Nanobody variants against a histidine phosphatase family protein

The target is a histidine phosphatase family protein from Nocardioidaceae, possibly a single domain of it: MTLFLVRHGRPLVDPTRPAAEWELDPTAYDDVWALRVSGRLPELAAWFCSPEPKATQTAQLLTDAGVGILDELREQERDTGWHADFEDCVRRAFADPDTAAAPGWEPIAATRDRLLPAVRRVLDVHGDQDVVLVGHGTAWTLLVAELTGRPPDLARWAEMAMPDVLVVP

The starting nanobody, numbered sequentially along its chain: QVQLQESGGGLVQAGGSLRLSCAASGYTGSFDVMAWYRQAPGKEREFVAAINYDGGTKYADSVKGRFTISRDNAKNTVYLQMNSLKPEDTAVYYCAAFLVDRFGVNIYWGQGTQVTVSS

Computed backbone of the complex, before any changes:
Amino acid sequence: MTLFLVRHGRPLVDPTRPAAEWELDPTAYDDVWALRVSGRLPELAAWFCSPEPKATQTAQLLTDAGVGILDELREQERDTGWHADFEDCVRRAFADPDTAAAPGWEPIAATRDRLLPAVRRVLDVHGDQDVVLVGHGTAWTLLVAELTGRPPDLARWAEMAMPDVLVVP
Amino acid sequence: QVQLQESGGGLVQAGGSLRLSCAASGYTGSFDVMAWYRQAPGKEREFVAAINYDGGTKYADSVKGRFTISRDNAKNTVYLQMNSLKPEDTAVYYCAAFLVDRFGVNIYWGQGTQVTVSS
Repeated sequence: MTLFLVRHGRPLVDPTRPAAEWELDPTAYDDVWALRVSGRLPELAAWFCSPEPKATQTAQLLTDAGVGILDELREQERDTGWHADFEDCVRRAFADPDTAAAPGWEPIAATRDRLLPAVRRVLDVHGDQDVVLVGHGTAWTLLVAELTGRPPDLARWAEMAMPDVLVVP
Repeated sequence: QVQLQESGGGLVQAGGSLRLSCAASGYTGSFDVMAWYRQAPGKEREFVAAINYDGGTKYADSVKGRFTISRDNAKNTVYLQMNSLKPEDTAVYYCAAFLVDRFGVNIYWGQGTQVTVSS
């Protein structure tokens, strides 16, 4: 069993709605299709995704299989707020997991506490097959660190594309 | 670092017009969306108008037909033409710029410009 963590494709900005409600940008469909045909994803797997539309729509393009939606796979919660350097906010979130790194952000520990148990349950139930999860960059950086017992790999986070795949053996 | 500066606010009589400008500095590329929001005293910030890099626009129902958003790509500037102003349009108007990059979505805010519409 191998775990594949897919980051959603580029979202379409909608300034009238929260970022969590944004959809996959139609201009990203070719990039998501390129991932589907790349051979980087398993032919047979159990599929789950974040409830956020950009993630569900990415998953819908990647497979013909049924895809389970798990609320716990949503990104670190971040309200639209005051201007800040986004990269520094993410780095601070990982450096101080119990503290909100910016106004309106949840602490990364809260993200861990919902994300990790849900993923472990999926892996327990589907331990005899490959698993693909479609979701978000910060969530996947956190998840890899927790599952491997290693520090969060922020260099890898900074290089992650949309879409992208992380493989957890 | 990206900075947004609004200008063009002021005091105007009901039925009058104002043109707001928002100039971006510290970024040489195109933003995905530039938008205007407003906040009246004691109220939450609300969406007013937006324009994407292709020129597509959206407006709040309360300003549709009276306000026009436009952009000048060469100057990296967005404008809000406000016609037929009403006292309920009184607010601080904020410019916002949205940029999607590999880290996610970056939202930059200006400091705001006051618009006051007298009866």

All structures here are modelled, and every effect on binding is predicted from them rather than measured.

What does I107V, in the binder's CDR3, do to the starting design? The predicted effect is positive. Isoleucine only grazes the target's T80 and H83, whereas valine rests against target W82 and forms backbone hydrogen bonds with H83 and A84. The shorter side chain may let the two main chains draw together. This variant becomes the reference, the design that further mutations are made on and compared with.

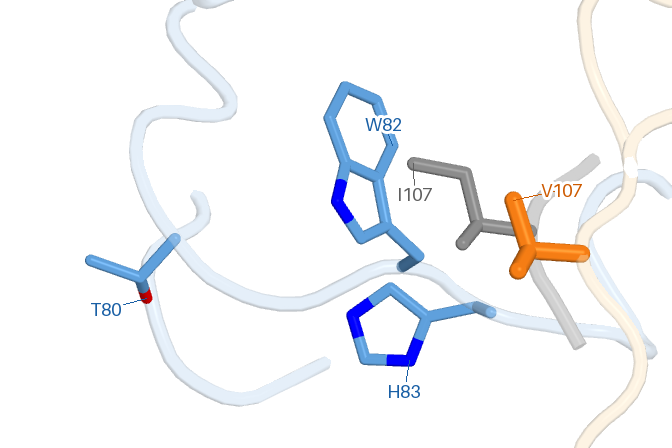
I107V beside target T80, W82 and H83, with the old side chain in gray, the new one in orange and the target's residues in blue. Dashes in these pictures mark polar contacts in a single prediction; the text goes by what most predictions agree on, which may be fewer bonds.

How does D32Y in CDR1 fare? It ranks far lower and is set aside. The aspartate forms a salt bridge with the target's R10 and touches V13, while the tyrosine variant cannot be placed reliably on the target. Lost charge, added bulk or both could be responsible.

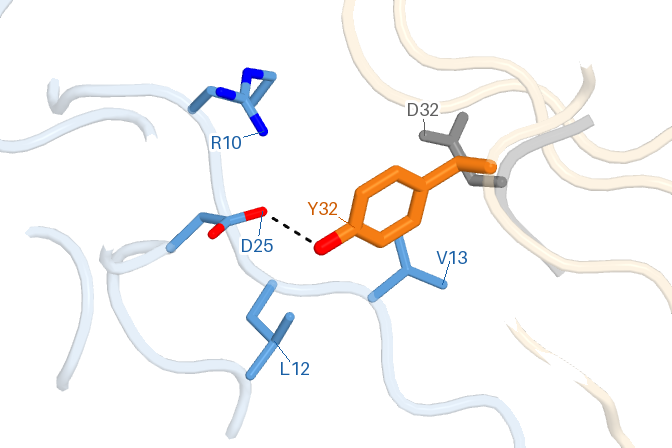
D32Y with target R10, L12, V13 and D25.

What follows from V107P in CDR3? A large predicted loss, so valine stays. Proline gives up the contact with target W82 and the backbone hydrogen bonds to H83 and A84, and the binder shifts. Lacking an amide hydrogen and restricting the backbone, proline is probably ill suited to pairing with another main chain.

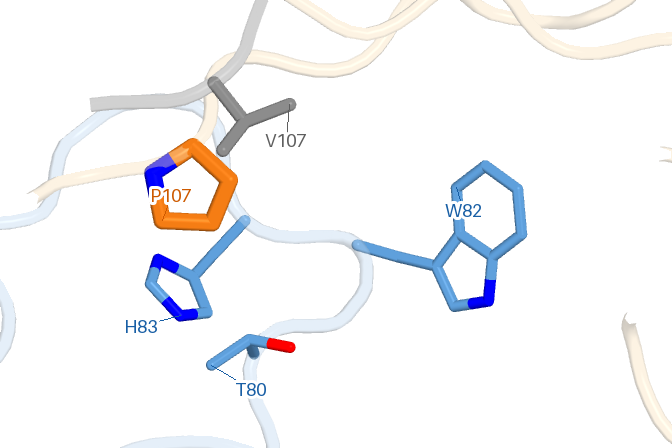
V107P with target T80, W82 and H83.

How does Y53H+V100L, spanning CDR2 and CDR3, compare? It ranks higher and becomes the reference. Histidine forms a hydrogen bond to the target's D25, where tyrosine has no lasting partner. Leucine loses valine's backbone hydrogen bond to target R10, but still lies against R10 and P11 and extends to the nonpolar V13 and M162. Either change could help, and this variant does not separate them.

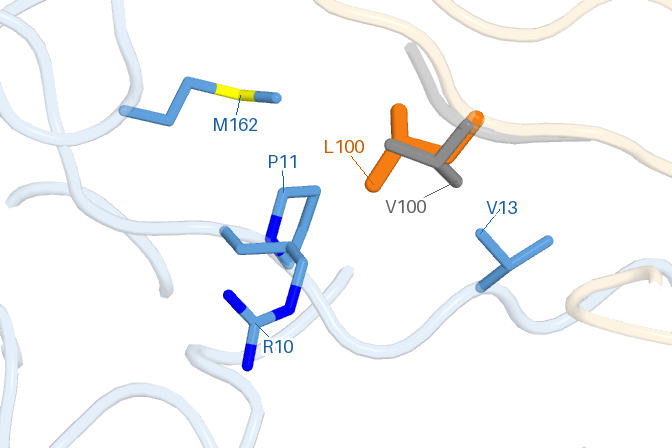
V100L with target R10, P11, V13 and M162.

And L100A, at the same CDR3 position? It is expected to reduce affinity greatly, and leucine is kept. Alanine still meets the target's P11 but no longer reaches R10, V13 or M162. This patch appears to need a side chain large enough to cover it.

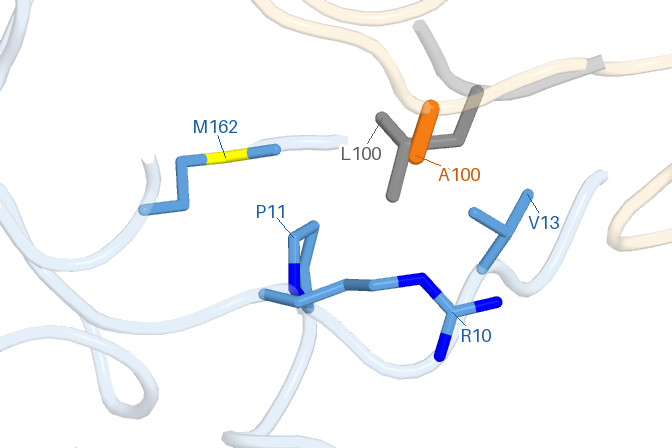
L100A with target R10, P11, V13 and M162.

What is the effect of V105D in CDR3? It is predicted to be strongly deleterious, leaving the reference unchanged. Valine sits against the target's W22. Aspartate touches both W22 and A19, but the binder moves and its H53 loses the hydrogen bond to target D25. Stripping water from a charged group beside a largely nonpolar ring is a likely cost.

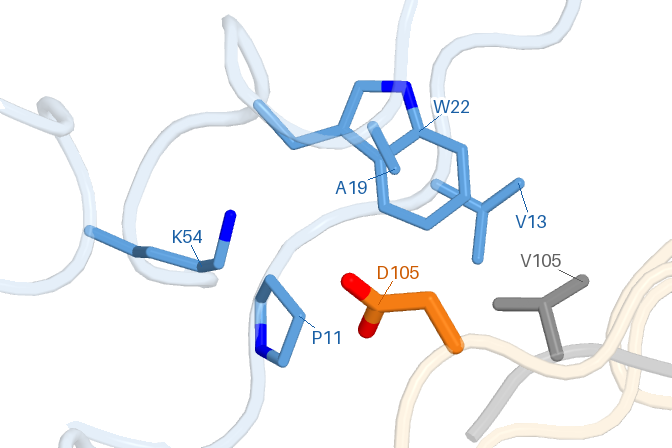
V105D with target P11, V13, A19 and W22.

Where does R102Y in CDR3 rank? Lower than the reference, so arginine remains. Both residues bond to the target's R7 through their backbone and touch E159. Tyrosine adds contact with target A161 but lacks arginine's hydrogen bond to the backbone of A158, which a long, flexible donor may reach more easily.

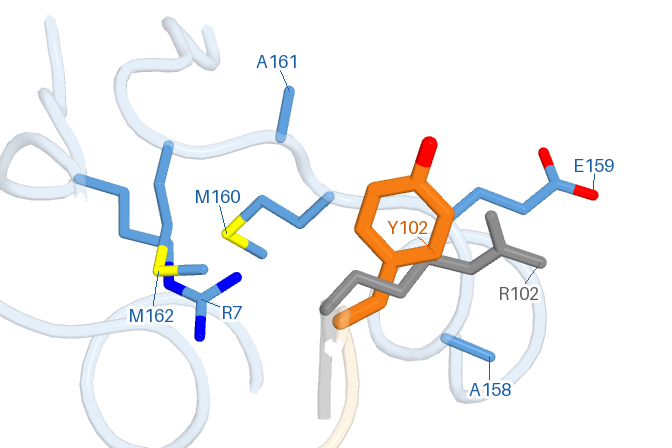
R102Y with target R7, A158, E159 and A161.

What about V105A in CDR3? The predicted effect is negative, and valine is retained. Alanine keeps the contact with target W22 and also touches W82, so its partners alone do not explain the result. A methyl group may simply fill the space less well.

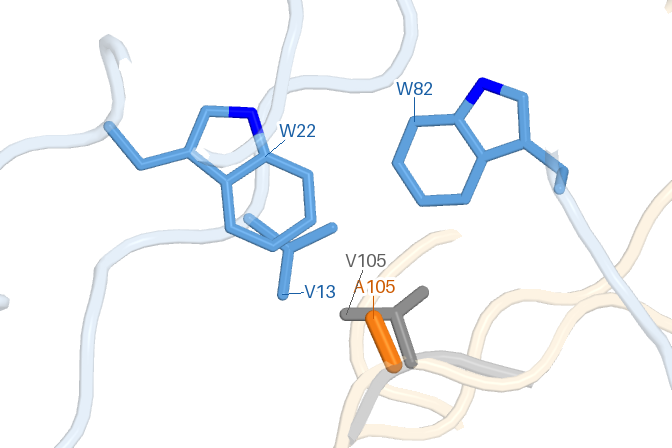
V105A with target V13, W22 and W82.

How do the adjacent CDR3 mutations N106D+V107L perform? They bring a predicted loss, and neither is kept. Binder position 106 only skims the target, near A84, in either form. Leucine preserves the contact with target W82 but loses the backbone hydrogen bond to H83. That fits a preference for a compact residue at 107, although the new charge at 106 may also matter.

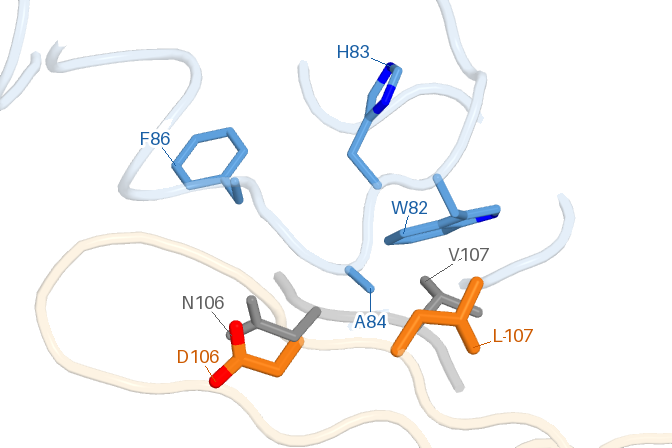
N106D+V107L with target W82, H83, A84 and F86.

What happens with A50S+R102Y, in CDR2 and CDR3? The pair ranks lower and is dropped. Serine, like alanine, merely brushes the target's P15. Tyrosine again lacks the hydrogen bond to the backbone of target A158. Since R102Y also ranks lower alone, it may account for the outcome, and serine does not rescue it.

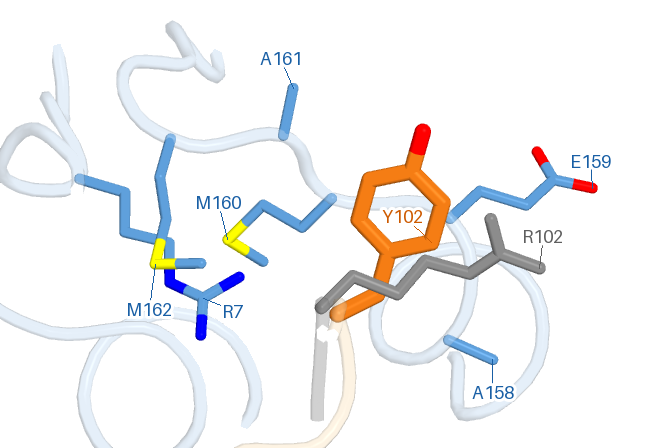
R102Y, from the variant that includes A50S, with target R7, A158, E159 and A161.

What comes of Y108I in CDR3? The predicted effect is strongly negative, so tyrosine stays. Neither residue holds a persistent contact with the target, and the interface offers no explanation. The tyrosine might support the shape of the binder's own loop.

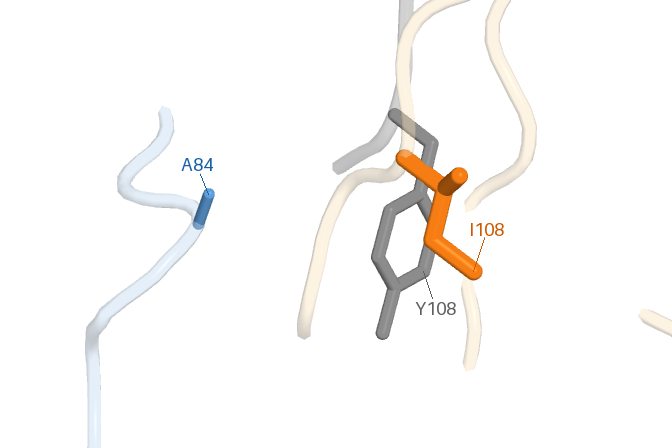
Y108I with target A84.

How does H53N+V105F, in CDR2 and CDR3, turn out? It ranks far below the reference and is not carried forward. Asparagine loses histidine's hydrogen bond to the target's D25. Phenylalanine still meets target W22, though its ring may be too bulky for the space valine occupies. The loss cannot be assigned to either mutation alone.

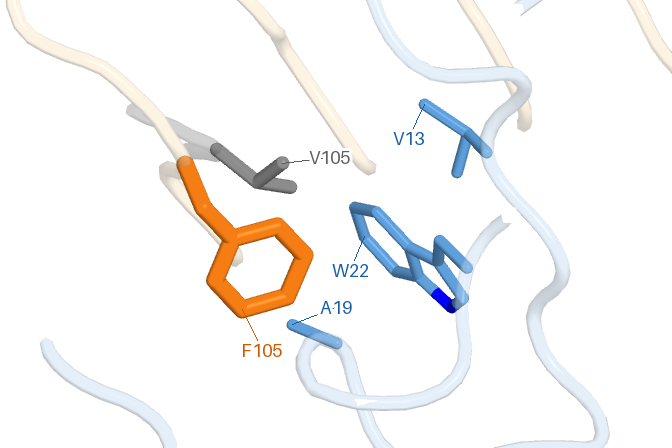
V105F with target V13, A19 and W22.

What is predicted for D32F+Y108I, in CDR1 and CDR3? A large loss, and the reference stands. In the reference, binder D32 lies against the target's V13, but the variant has no dependable binding geometry to compare. Y108I is already strongly unfavorable alone, and D32F resembles the earlier D32Y, so both may contribute.

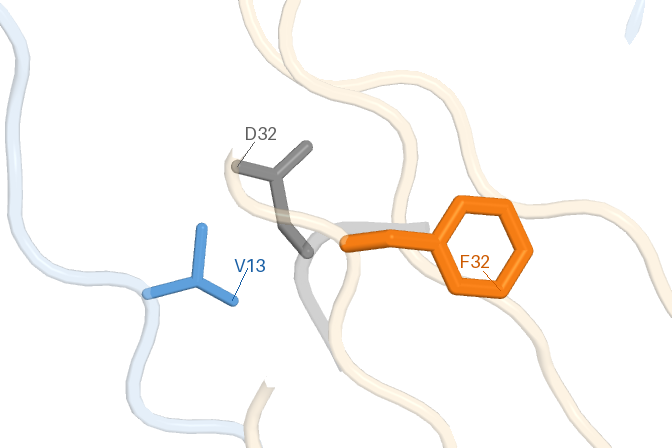
D32F with target V13.

How does V33I+F98L, also in CDR1 and CDR3, rank? Far lower, so both original residues remain. Binder V33 and F98 share the target's V13 and P15, and F98 also reaches W82. With both changed, the model finds no convincing placement. The replacements are still hydrophobic, which suggests that shape matters at one or both positions.

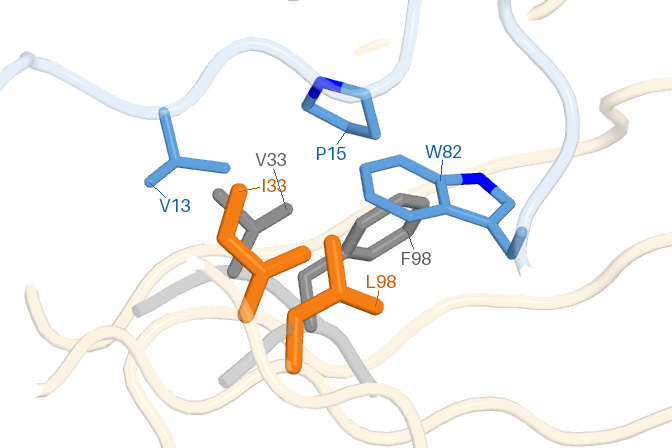
V33I+F98L with target V13, P15 and W82.

What do the CDR3 mutations G104P+Y108F do? Together they are expected to reduce affinity sharply, and they are discarded. Glycine only grazes the target's F86 and tyrosine has no stable target partner, yet the variant's placement becomes uncertain. Proline may forbid a turn that glycine allows, or the tyrosine hydroxyl may matter within the binder.

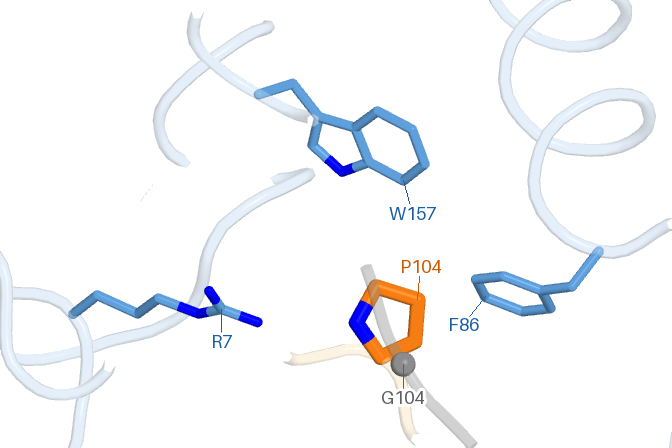
G104P with target R7, F86 and W157.

And N52V in CDR2? It is predicted to be deleterious, and asparagine is kept. A faint contact with the target's L12 disappears, and binder K58 no longer lies against target D14, but hydrogen bonds appear elsewhere. These mixed changes give no clear cause.

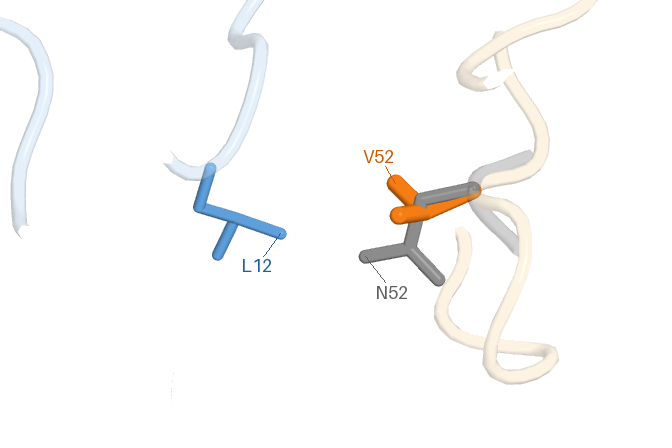
N52V with target L12.

What does F103V in CDR3 bring? A predicted gain, making it the new reference. Valine keeps the contacts with the target's W157 and A158 and lets go of E87. Nearby, binder R102 moves its hydrogen bond from the backbone of target A158 to that of E159, and binder V105 reaches target V13. A smaller hydrophobic residue may let the loop settle more comfortably.

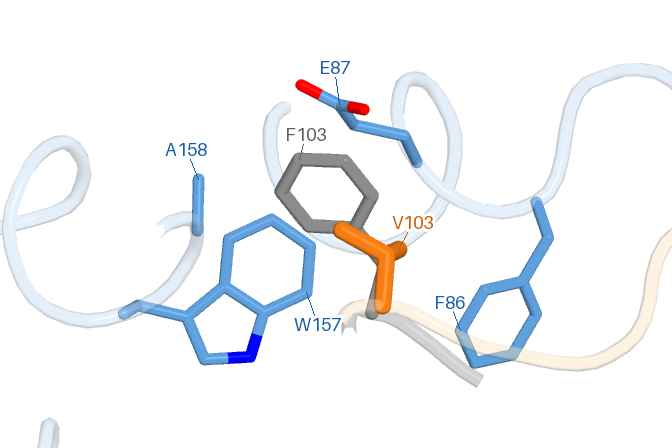
F103V with target F86, E87, W157 and A158.

How does V33M+V103K, in CDR1 and CDR3, compare? Its predicted effect is strongly negative, and both valines stay. Methionine keeps the contacts with target V13 and P15, while lysine keeps those with W157 and A158 and adds a salt bridge to E87. However, binder D32 and V105 both lose touch with target V13. Crowding by methionine or partial burial of lysine's charge may outweigh the salt bridge.

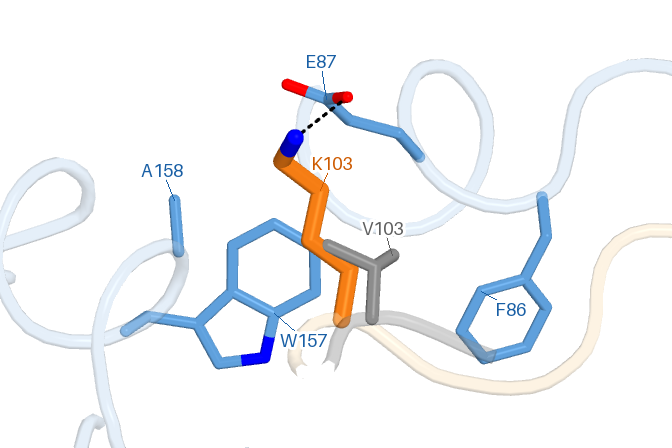
V103K with target F86, E87, W157 and A158.

Which design ranks highest overall? The one carrying Y53H+V100L+F103V+I107V, which is predicted to bind far better than the start: QVQLQESGGGLVQAGGSLRLSCAASGYTGSFDVMAWYRQAPGKEREFVAAINHDGGTKYADSVKGRFTISRDNAKNTVYLQMNSLKPEDTAVYYCAAFLLDRVGVNVYWGQGTQVTVSS

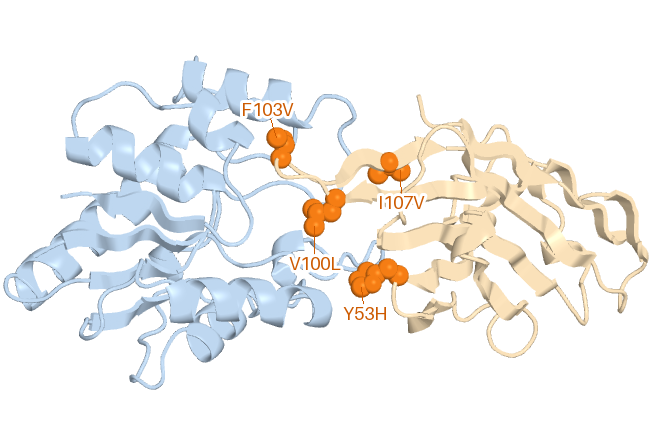
The final complex, with the target in pale blue, the binder in pale orange and the side chains that differ from the start as orange spheres.

What does this target want from a binder? The predictions favor an interface carried mainly by CDR3, with hydrophobic side chains of well-matched size. Leucine at 100 covers the target's R10, P11, V13 and M162. Valines suit 103, against target W157 and A158; 105, against target V13, W22 and W82; and 107, against target W82. Binder V33 and F98 complete the nonpolar surface around target P15.

Around this core, the predictions favor arginine at 102 to donate a hydrogen bond to the target's backbone, aspartate at 32 and asparagine at 52. Binder K58 forms a salt bridge with target D14, and histidine at 53 bonds to target D25, though neither contribution is isolated. Tyrosine is favored at 108 despite having no steady hold on the target.

The predictions disfavor an aromatic ring at binder position 32 or 102, alanine at 100 or 105, a negative charge at 105 and proline at 107. Paired mutations also cast doubt on larger residues at 33, 105 and 107, leucine at 98, lysine at 103 and proline at 104.